The surface this binder covers is mostly helical: a stretch near the target's N-terminus that presents tryptophan, leucine, glycine and glutamine, and a nearby patch of charged residues. The target is an AlpA family phage regulatory protein from Xanthomonadaceae, and the binder is an 82-residue minibinder that meets it with its fourth and fifth helices.

Target sequence: MGAAEHSTFWLLYGQYGATMTVEKFRDEFLPKITMKTLHNWIARGDAPRPLNGILDTRDVADWWDTLRRSNA

Starting binder sequence: PDLKELFKRDRRVFLKEFEKVVAKGEISLEELLSLSISVNIELGVSKRGARARAAGFRRAAESGVSVADIANIFIRFTRKSL

This is the structural model for those sequences.
Amino acid sequence: MGAAEHSTFWLLYGQYGATMTVEKFRDEFLPKITMKTLHNWIARGDAPRPLNGILDTRDVADWWDTLRRSNA
Amino acid sequence: PDLKELFKRDRRVFLKEFEKVVAKGEISLEELLSLSISVNIELGVSKRGARARAAGFRRAAESGVSVADIANIFIRFTRKSL
């Protein structure tokens, strides 16, 4: 893990642990969109891809940092 | 105040007191990590899981995240548990 390059993963890991459900991800990070909209975003690569409905917190952290760079 | 005991007794009072302590800068990293473990155990996280989460917060602090920022993220989760 490149901890020196990125504190977002460790912060999210402290809060959520190693994984979270797609539903919890929507509730916490994207509360203004529906689950249907989130599934469409996932299908086109605009949100972290789950495995069996479960997201790896590493992927959430990477996604969040990419989003922040795009909006800067 | 004893924040660990407050969390066990009255979570609304806990949130108010915790916010005051964080705003005054009166919580150290070590105090915050210890509190995190106790709170997570009260919320049903295994001892091993609670310690792993605290290690994550320690790594965030080592990467330059302020104790105040860590505390504020932690309190967000606690509010949702009420």
């Amino acid at each position: 893990m490149g901890a020196a390059e990125h504190s977002t993963f460790w912060l999210l890991y402290g809060q959520y642990g190693a994984t979270m459900t797609v539903e919890k991800f929507r509730d916490e990070f994207l509360p203004k969109i529906t689950m249907k909209t989130l599934h469409n975003w996932i299908a086109r690569g605009d949100a972290p891809r789950p495995l069996n409905g479960i997201l790896d917190t590493r992927d959430v952290a990477d996604w969040w940092d990419t989003l922040r760079r795009s909006n800067a | 105040p004893d924040l660990k005991e407050l969390f066990k007794r009255d979570r609304r009072v806990f949130l108010k007191e915790f916010e005051k302590v964080v705003a005054k800068g009166e919580i150290s990293l070590e105090e915050l990590l210890s509190l995190s473990i106790s709170v997570n155990i009260e919320l049903g996280v295994s001892k091993r899981g609670a310690r792993a989460r605290a290690a994550g917060f320690r790594r965030a602090a080592e990467s330059g995240v302020s104790v105040a920022d860590i505390a504020n993220i932690f309190i967000r989760f606690t509010r949702k548990s009420l």

The structures and effects on binding described here are a prediction model's estimates, presumably sensible but never measured. Each design is compared with the template, the best binder up to that point, which at first is the starting sequence.

Mutating arginine 53 to methionine, in the binder's fourth helix, lowers computed binding. Arg53 lies against the target's Gly14 and Gly17, where a helix gives way to a loop, and the mutant cannot be placed with confidence. Methionine keeps much of the length but lacks the charged, hydrogen-bonding tip, which may suit the exposed backbone around these glycines.

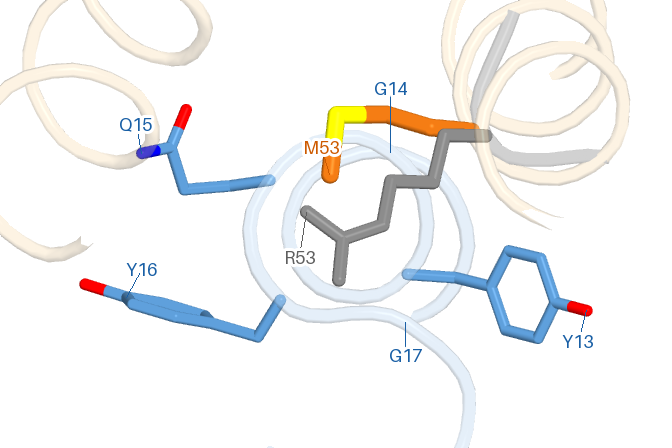
Arginine 53 to methionine, overlaid on the template's pose, with the old side chain gray, the new one orange and target residues Tyr13 to Gly17 blue. The close-ups each come from a single predicted structure, whose polar contacts are dashed; the text counts only contacts that most of the models share.

With phenylalanine 57 changed to tyrosine, the binder is predicted to bind worse. Phe57, one turn along the same helix, rests on the target's Leu11, Gly14 and Gln15. The tyrosine version has no reliable pose, perhaps because the added hydroxyl finds neither room nor a partner.

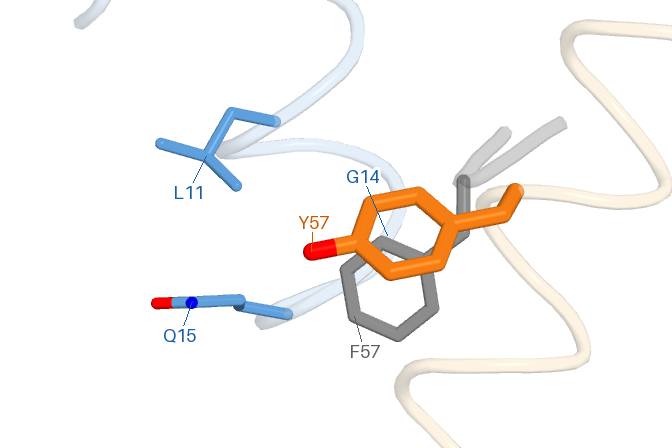
Phenylalanine 57 to tyrosine, beside target Leu11, Gly14 and Gln15.

Serine 63 to tryptophan scores below the template. Late in the fourth helix, Ser63 touches the target's Ser7 and hydrogen-bonds to the backbone of its Ala3. Tryptophan removes the hydroxyl and probably crowds this close approach, though its placement is uncertain.

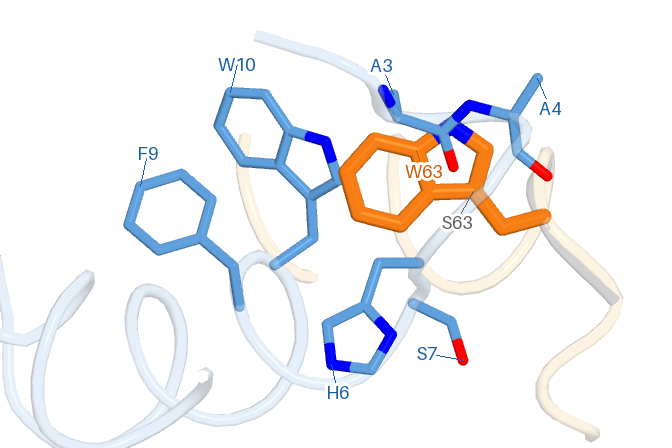
Serine 63 to tryptophan, overlaid on the template's pose near target Ala3, Ser7 and Trp10.

Computed binding goes down on mutating alanine 60 to leucine. The methyl group of Ala60, also on the fourth helix, nestles against the target's Trp10 and Leu11. No dependable complex emerges with leucine, which is also hydrophobic but may hold the helices too far apart.

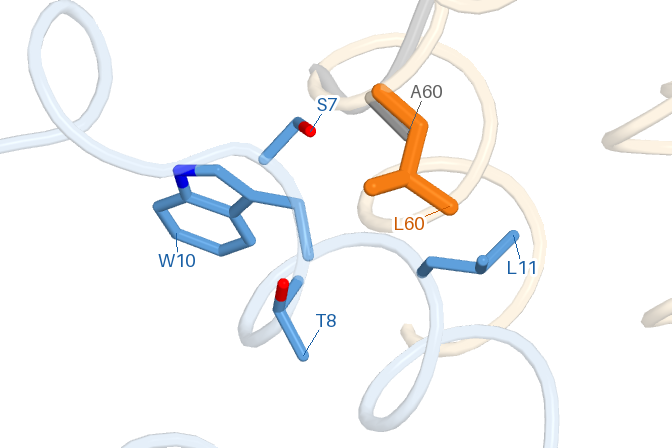
Alanine 60 to leucine, overlaid on the template's pose near target Ser7, Trp10 and Leu11.

A design combining phenylalanine 57 to tyrosine with arginine 59 to methionine is predicted to bind worse. It alters both the ring over target Leu11 and the side chain lying along target Trp10, and its pose is unresolved. The tyrosine is unfavorable alone, so the methionine's effect is unclear.

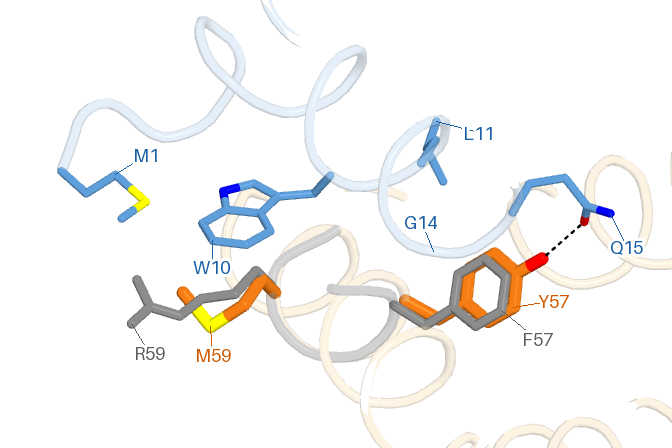
Phenylalanine 57 to tyrosine and arginine 59 to methionine, with target Trp10, Leu11, Gly14 and Gln15.

Pairing phenylalanine 57 to asparagine with phenylalanine 77 to tyrosine brings computed binding down. Both original rings contact the target's Gln15, Phe77 doing so from the fifth helix, and the new contacts cannot be trusted. Small, polar asparagine plausibly gives up hydrophobic cover of target Leu11, but either mutation could be responsible.

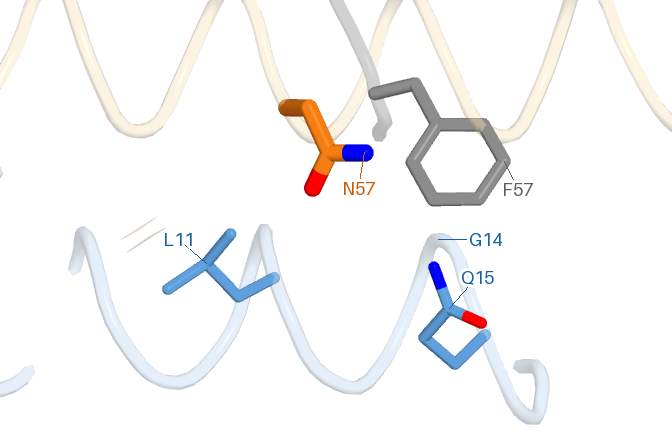
Phenylalanine 57 to asparagine, beside target Leu11, Gly14 and Gln15.

Glycine 56 to isoleucine together with arginine 59 to phenylalanine scores below the template. Binder Gly56 only grazes the target's Trp10, Tyr13 and Gly14, while Arg59 leans on that same tryptophan. A branched side chain may not fit where glycine sits, but the pose is uncertain and neither mutation is tested alone.

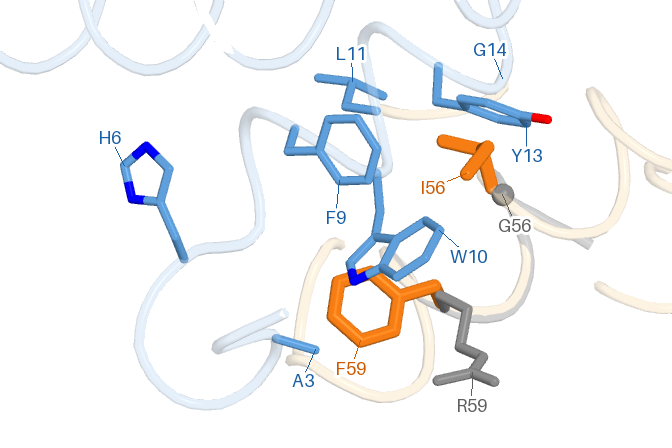
Glycine 56 to isoleucine and arginine 59 to phenylalanine, overlaid on the template's pose near target Trp10, Tyr13 and Gly14.

Changing isoleucine 70 to tryptophan, in the fifth helix, makes computed binding fall. Ile70 makes only glancing contact with the target's Leu11, and the mutant has no convincing docked position. The large ring may disturb the packing of the binder's own helices.

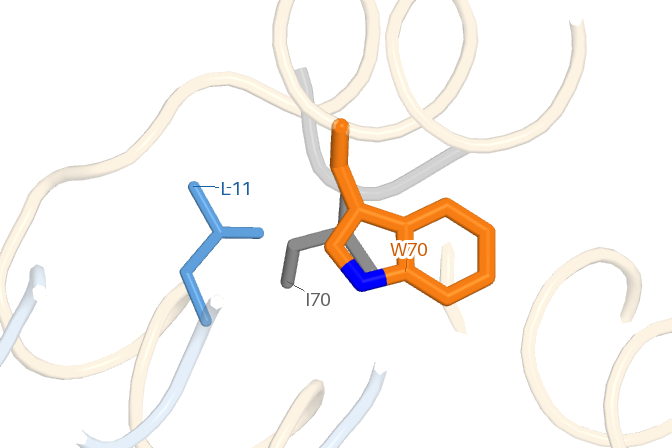
Isoleucine 70 to tryptophan, beside target Leu11.

Arginine 59 to glutamine leaves computed binding about level, and the template stays. Glutamine might lie along the target's Trp10 as arginine does, which would make the charge dispensable, but the modelled complex is too uncertain to confirm this.

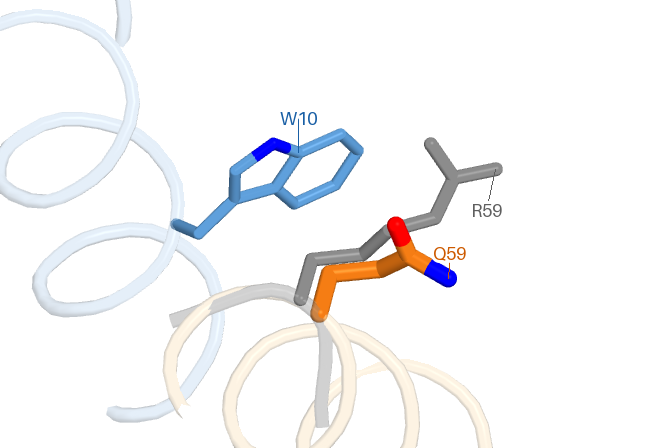
Arginine 59 to glutamine, beside target Trp10.

Mutating aspartate 69 to glutamate raises computed binding, and this design becomes the template. Neither side chain holds a steady contact with the target from this fifth-helix position. Elsewhere, binder Ile73 loses its contact with target Gln15, and binder Lys80 its salt bridge to target Glu28. The contacts do not explain the gain, though glutamate's greater preference for helices may contribute.

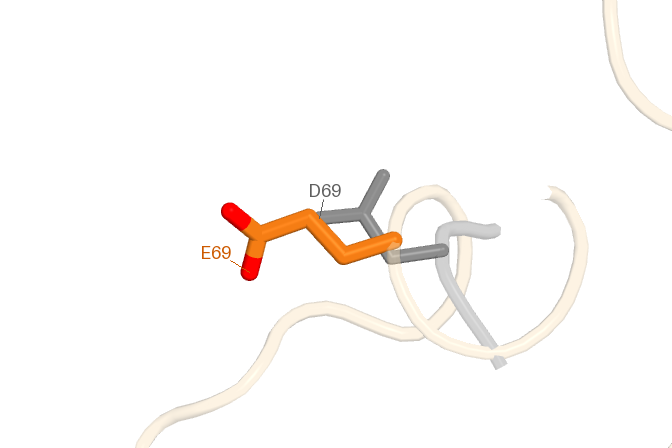
Aspartate 69 to glutamate, with no target residue close enough to be drawn.

With phenylalanine 74 changed to asparagine, the design scores below the new template. Phe74, on the fifth helix, just brushes the target's Gln15, yet the mutant has no well-defined pose. The ring may serve mainly in the binder's hydrophobic core, where a polar amide would fit poorly.

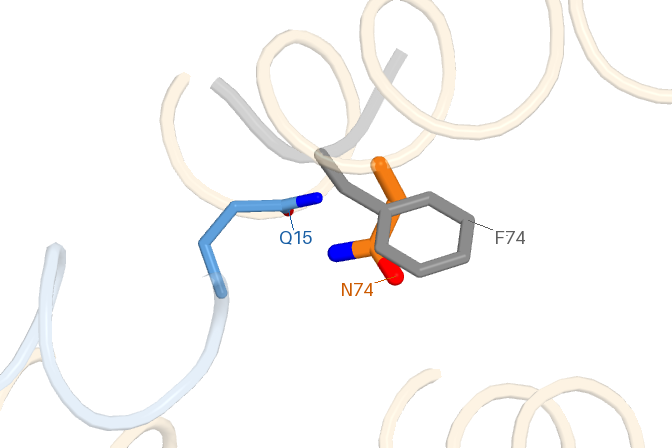
Phenylalanine 74 to asparagine, beside target Gln15.

Arginine 53 to tryptophan is predicted to bind far worse. In this template, Arg53 lies across the target's Gly14, Tyr16 and Gly17 and hydrogen-bonds to the backbone of its Gln15 and Tyr16. A rigid indole probably cannot reproduce those bonds, and the model finds no reliable arrangement for it.

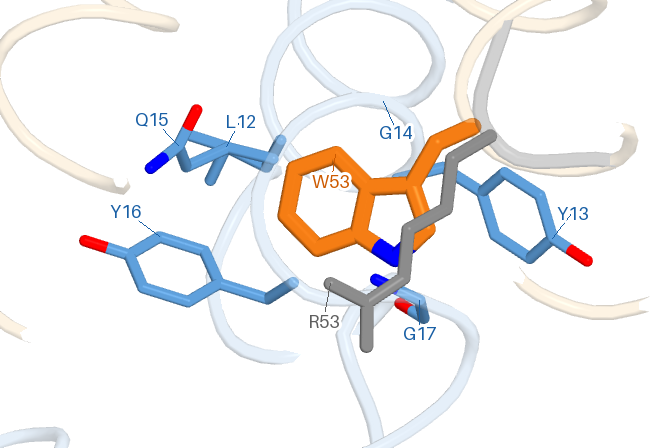
Arginine 53 to tryptophan, overlaid on the template's pose near target residues Leu12 to Gly17.

Changing alanine 60 to methionine sends computed binding sharply down. The close fit against target Trp10 and Leu11 gives way to an uncertain pose. Since flexible methionine and branched leucine both lose ground, size is the likely obstacle.

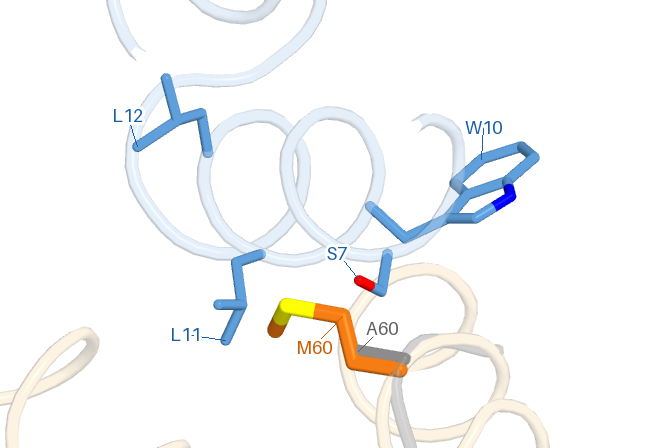
Alanine 60 to methionine, overlaid on the template's pose near target Ser7, Trp10 and Leu11.

A design combining phenylalanine 77 to serine with lysine 80 to asparagine scores far above the template, and both mutations are carried forward. Where Phe77 presses against the target's Gln15, Tyr16 and Glu28, Ser77 hydrogen-bonds to its Gln15, Lys24 and Glu28. Binder Lys80 touches target Glu28 and bonds to the backbone there and at Asp27, whereas Asn80 bonds to Glu28 alone.

The rest of the fifth helix gains contacts too: Glu69 reaches target Leu11, and Ile73 meets target Gln15 and Trp64. Small polar side chains seem to suit this polar patch and may let the helix settle closer, but the credit belongs to the pair.

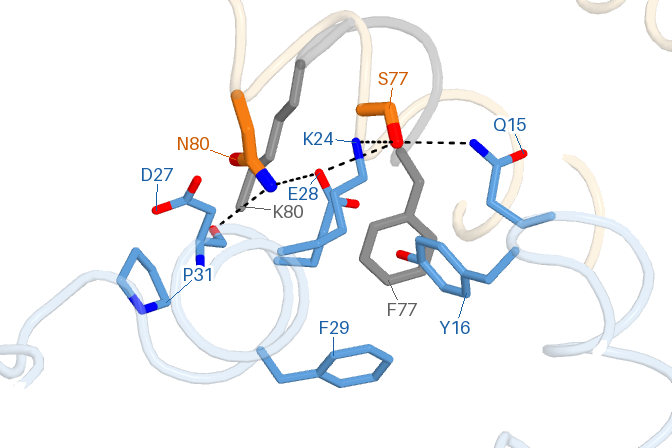
Phenylalanine 77 to serine and lysine 80 to asparagine, with target Gln15, Tyr16, Lys24, Asp27 and Glu28.

On this template, arginine 53 to methionine lowers computed binding greatly. Arg53 still covers the target's Gly14, Tyr16 and Gly17 and bonds to the backbone of its Gln15, while the mutant cannot be reliably positioned. The fifth helix's new hydrogen bonds apparently cannot make up for losing the arginine.

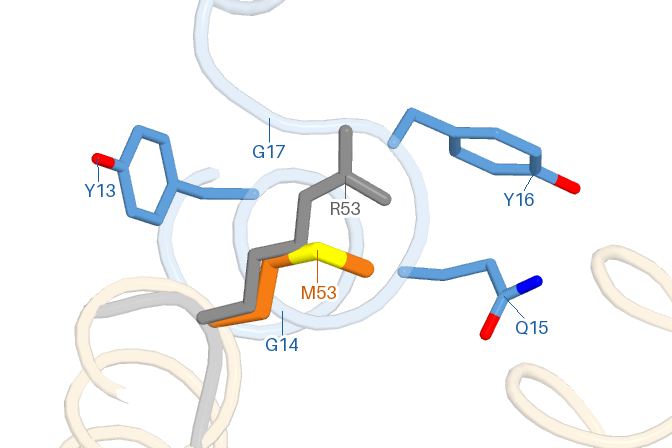
Arginine 53 to methionine, overlaid on the template's pose near target residues Tyr13 to Gly17.

With phenylalanine 74 changed to methionine, the binder is predicted to bind better and becomes the template. Met74 skims the target's Gln15 just as the ring does. Binder Ser77 now nestles against that glutamine, while Glu69 and Ile70 lose contact with target Leu11, and Ile73 with target Trp64. These shifts offer no clear explanation. Given the result with asparagine, the position may need a hydrophobic side chain and benefit from a flexible one.

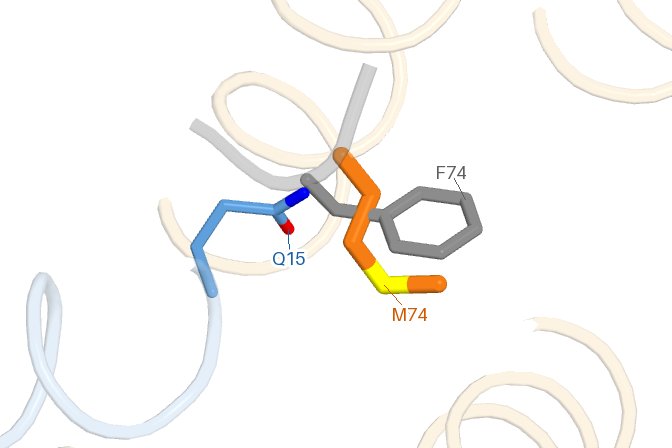
Phenylalanine 74 to methionine, beside target Gln15.

Arginine 53 to alanine scores far below the template. A methyl group is too short to span the target's Gly14, Tyr16 and Gly17 and cannot replace the bonds to its backbone, and no trustworthy pose remains. With small, medium and large replacements all unfavorable, the common cause is probably loss of the guanidinium group.

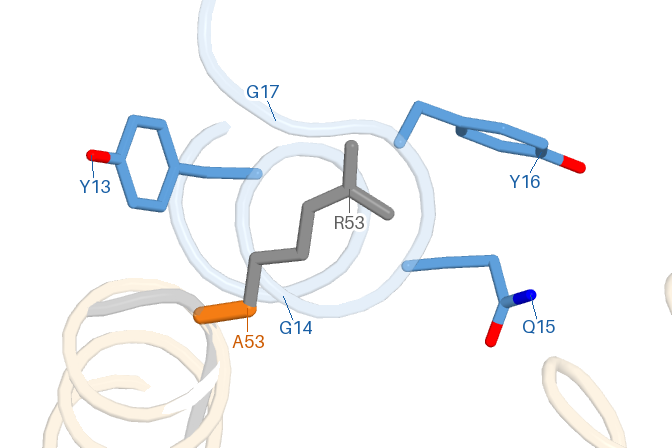
Arginine 53 to alanine, overlaid on the template's pose near target residues Tyr13 to Gly17.

Mutating isoleucine 73 to lysine drives computed binding steeply down. Lys73 still reaches from the fifth helix to the target's Leu11 and Gln15, as isoleucine does. Binder Ser77, however, loses its close fit against target Gln15 and its hydrogen bond to target Glu28, although Asn80 gains a bond to that glutamate. The likely costs are a charge held against a hydrophobic leucine and the disturbance around Ser77.

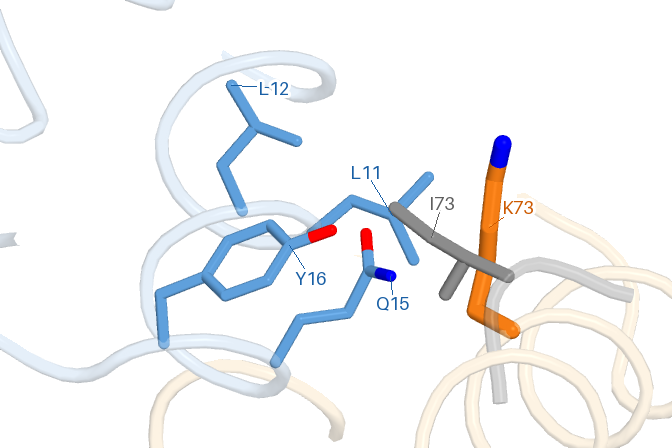
Isoleucine 73 to lysine, beside target Leu11, Leu12, Gln15 and Tyr16.

Arginine 53 to tryptophan together with arginine 59 to isoleucine is predicted to bind far worse. The design replaces both the side chain bonded to the backbone of target Gln15 and Tyr16 and the one resting on target Trp10, and its placement is unresolved. Tryptophan alone causes a large drop on an earlier template, so little can be inferred about isoleucine.

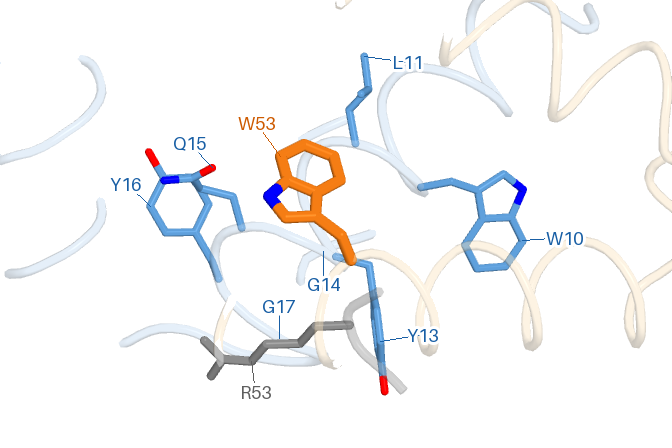
Arginine 53 to tryptophan, with target Gly14, Gln15, Tyr16 and Gly17.

The best design overall carries aspartate 69 to glutamate, phenylalanine 74 to methionine, phenylalanine 77 to serine and lysine 80 to asparagine, all in the fifth helix. It is predicted to bind far better than the start, and its interface is modelled with confidence.

Its sequence: PDLKELFKRDRRVFLKEFEKVVAKGEISLEELLSLSISVNIELGVSKRGARARAAGFRRAAESGVSVAEIANIMIRSTRNSL

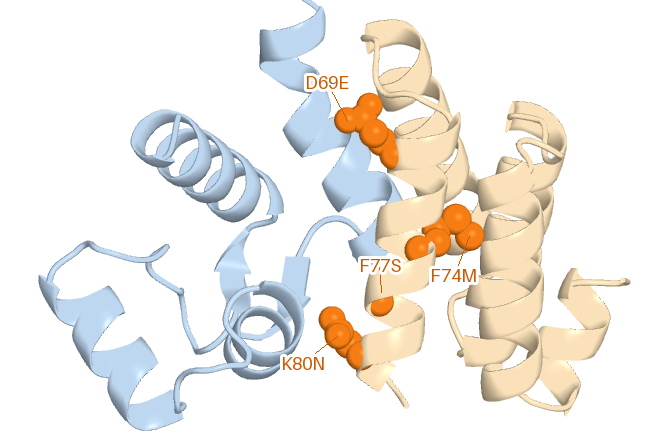
The whole final complex, with the target pale blue, the binder pale orange and the side chains that differ from the start as orange spheres.

Against this target, the predictions favor a fourth helix with arginine at position 53 to hydrogen-bond to the backbone of target Gln15 and Tyr16, phenylalanine at 57 to cover target Leu11, Gly14 and Gln15, and small residues at 60 and 63, where target Trp10, Leu11 and Ser7 come close. Binder Arg59 lies along target Trp10, though glutamine scores about as well, and Val65 in the following loop adds a contact with target Ser7.

On the fifth helix, they favor hydrophobic Ile73 against target Leu11 and Gln15, and the small polar pair Ser77 and Asn80. In the best design, Ser77 hydrogen-bonds to target Gln15 and Glu28, and binder Arg76 to the backbone of that glutamate. Glutamate at 69 and methionine at 74 are preferred despite little direct contact. The changes to avoid in the binder, according to the predictions, are replacing Arg53, adding a hydroxyl to Phe57, putting bulky side chains at 60, 63 or 70, and introducing lysine at 73 or a polar amide at 74.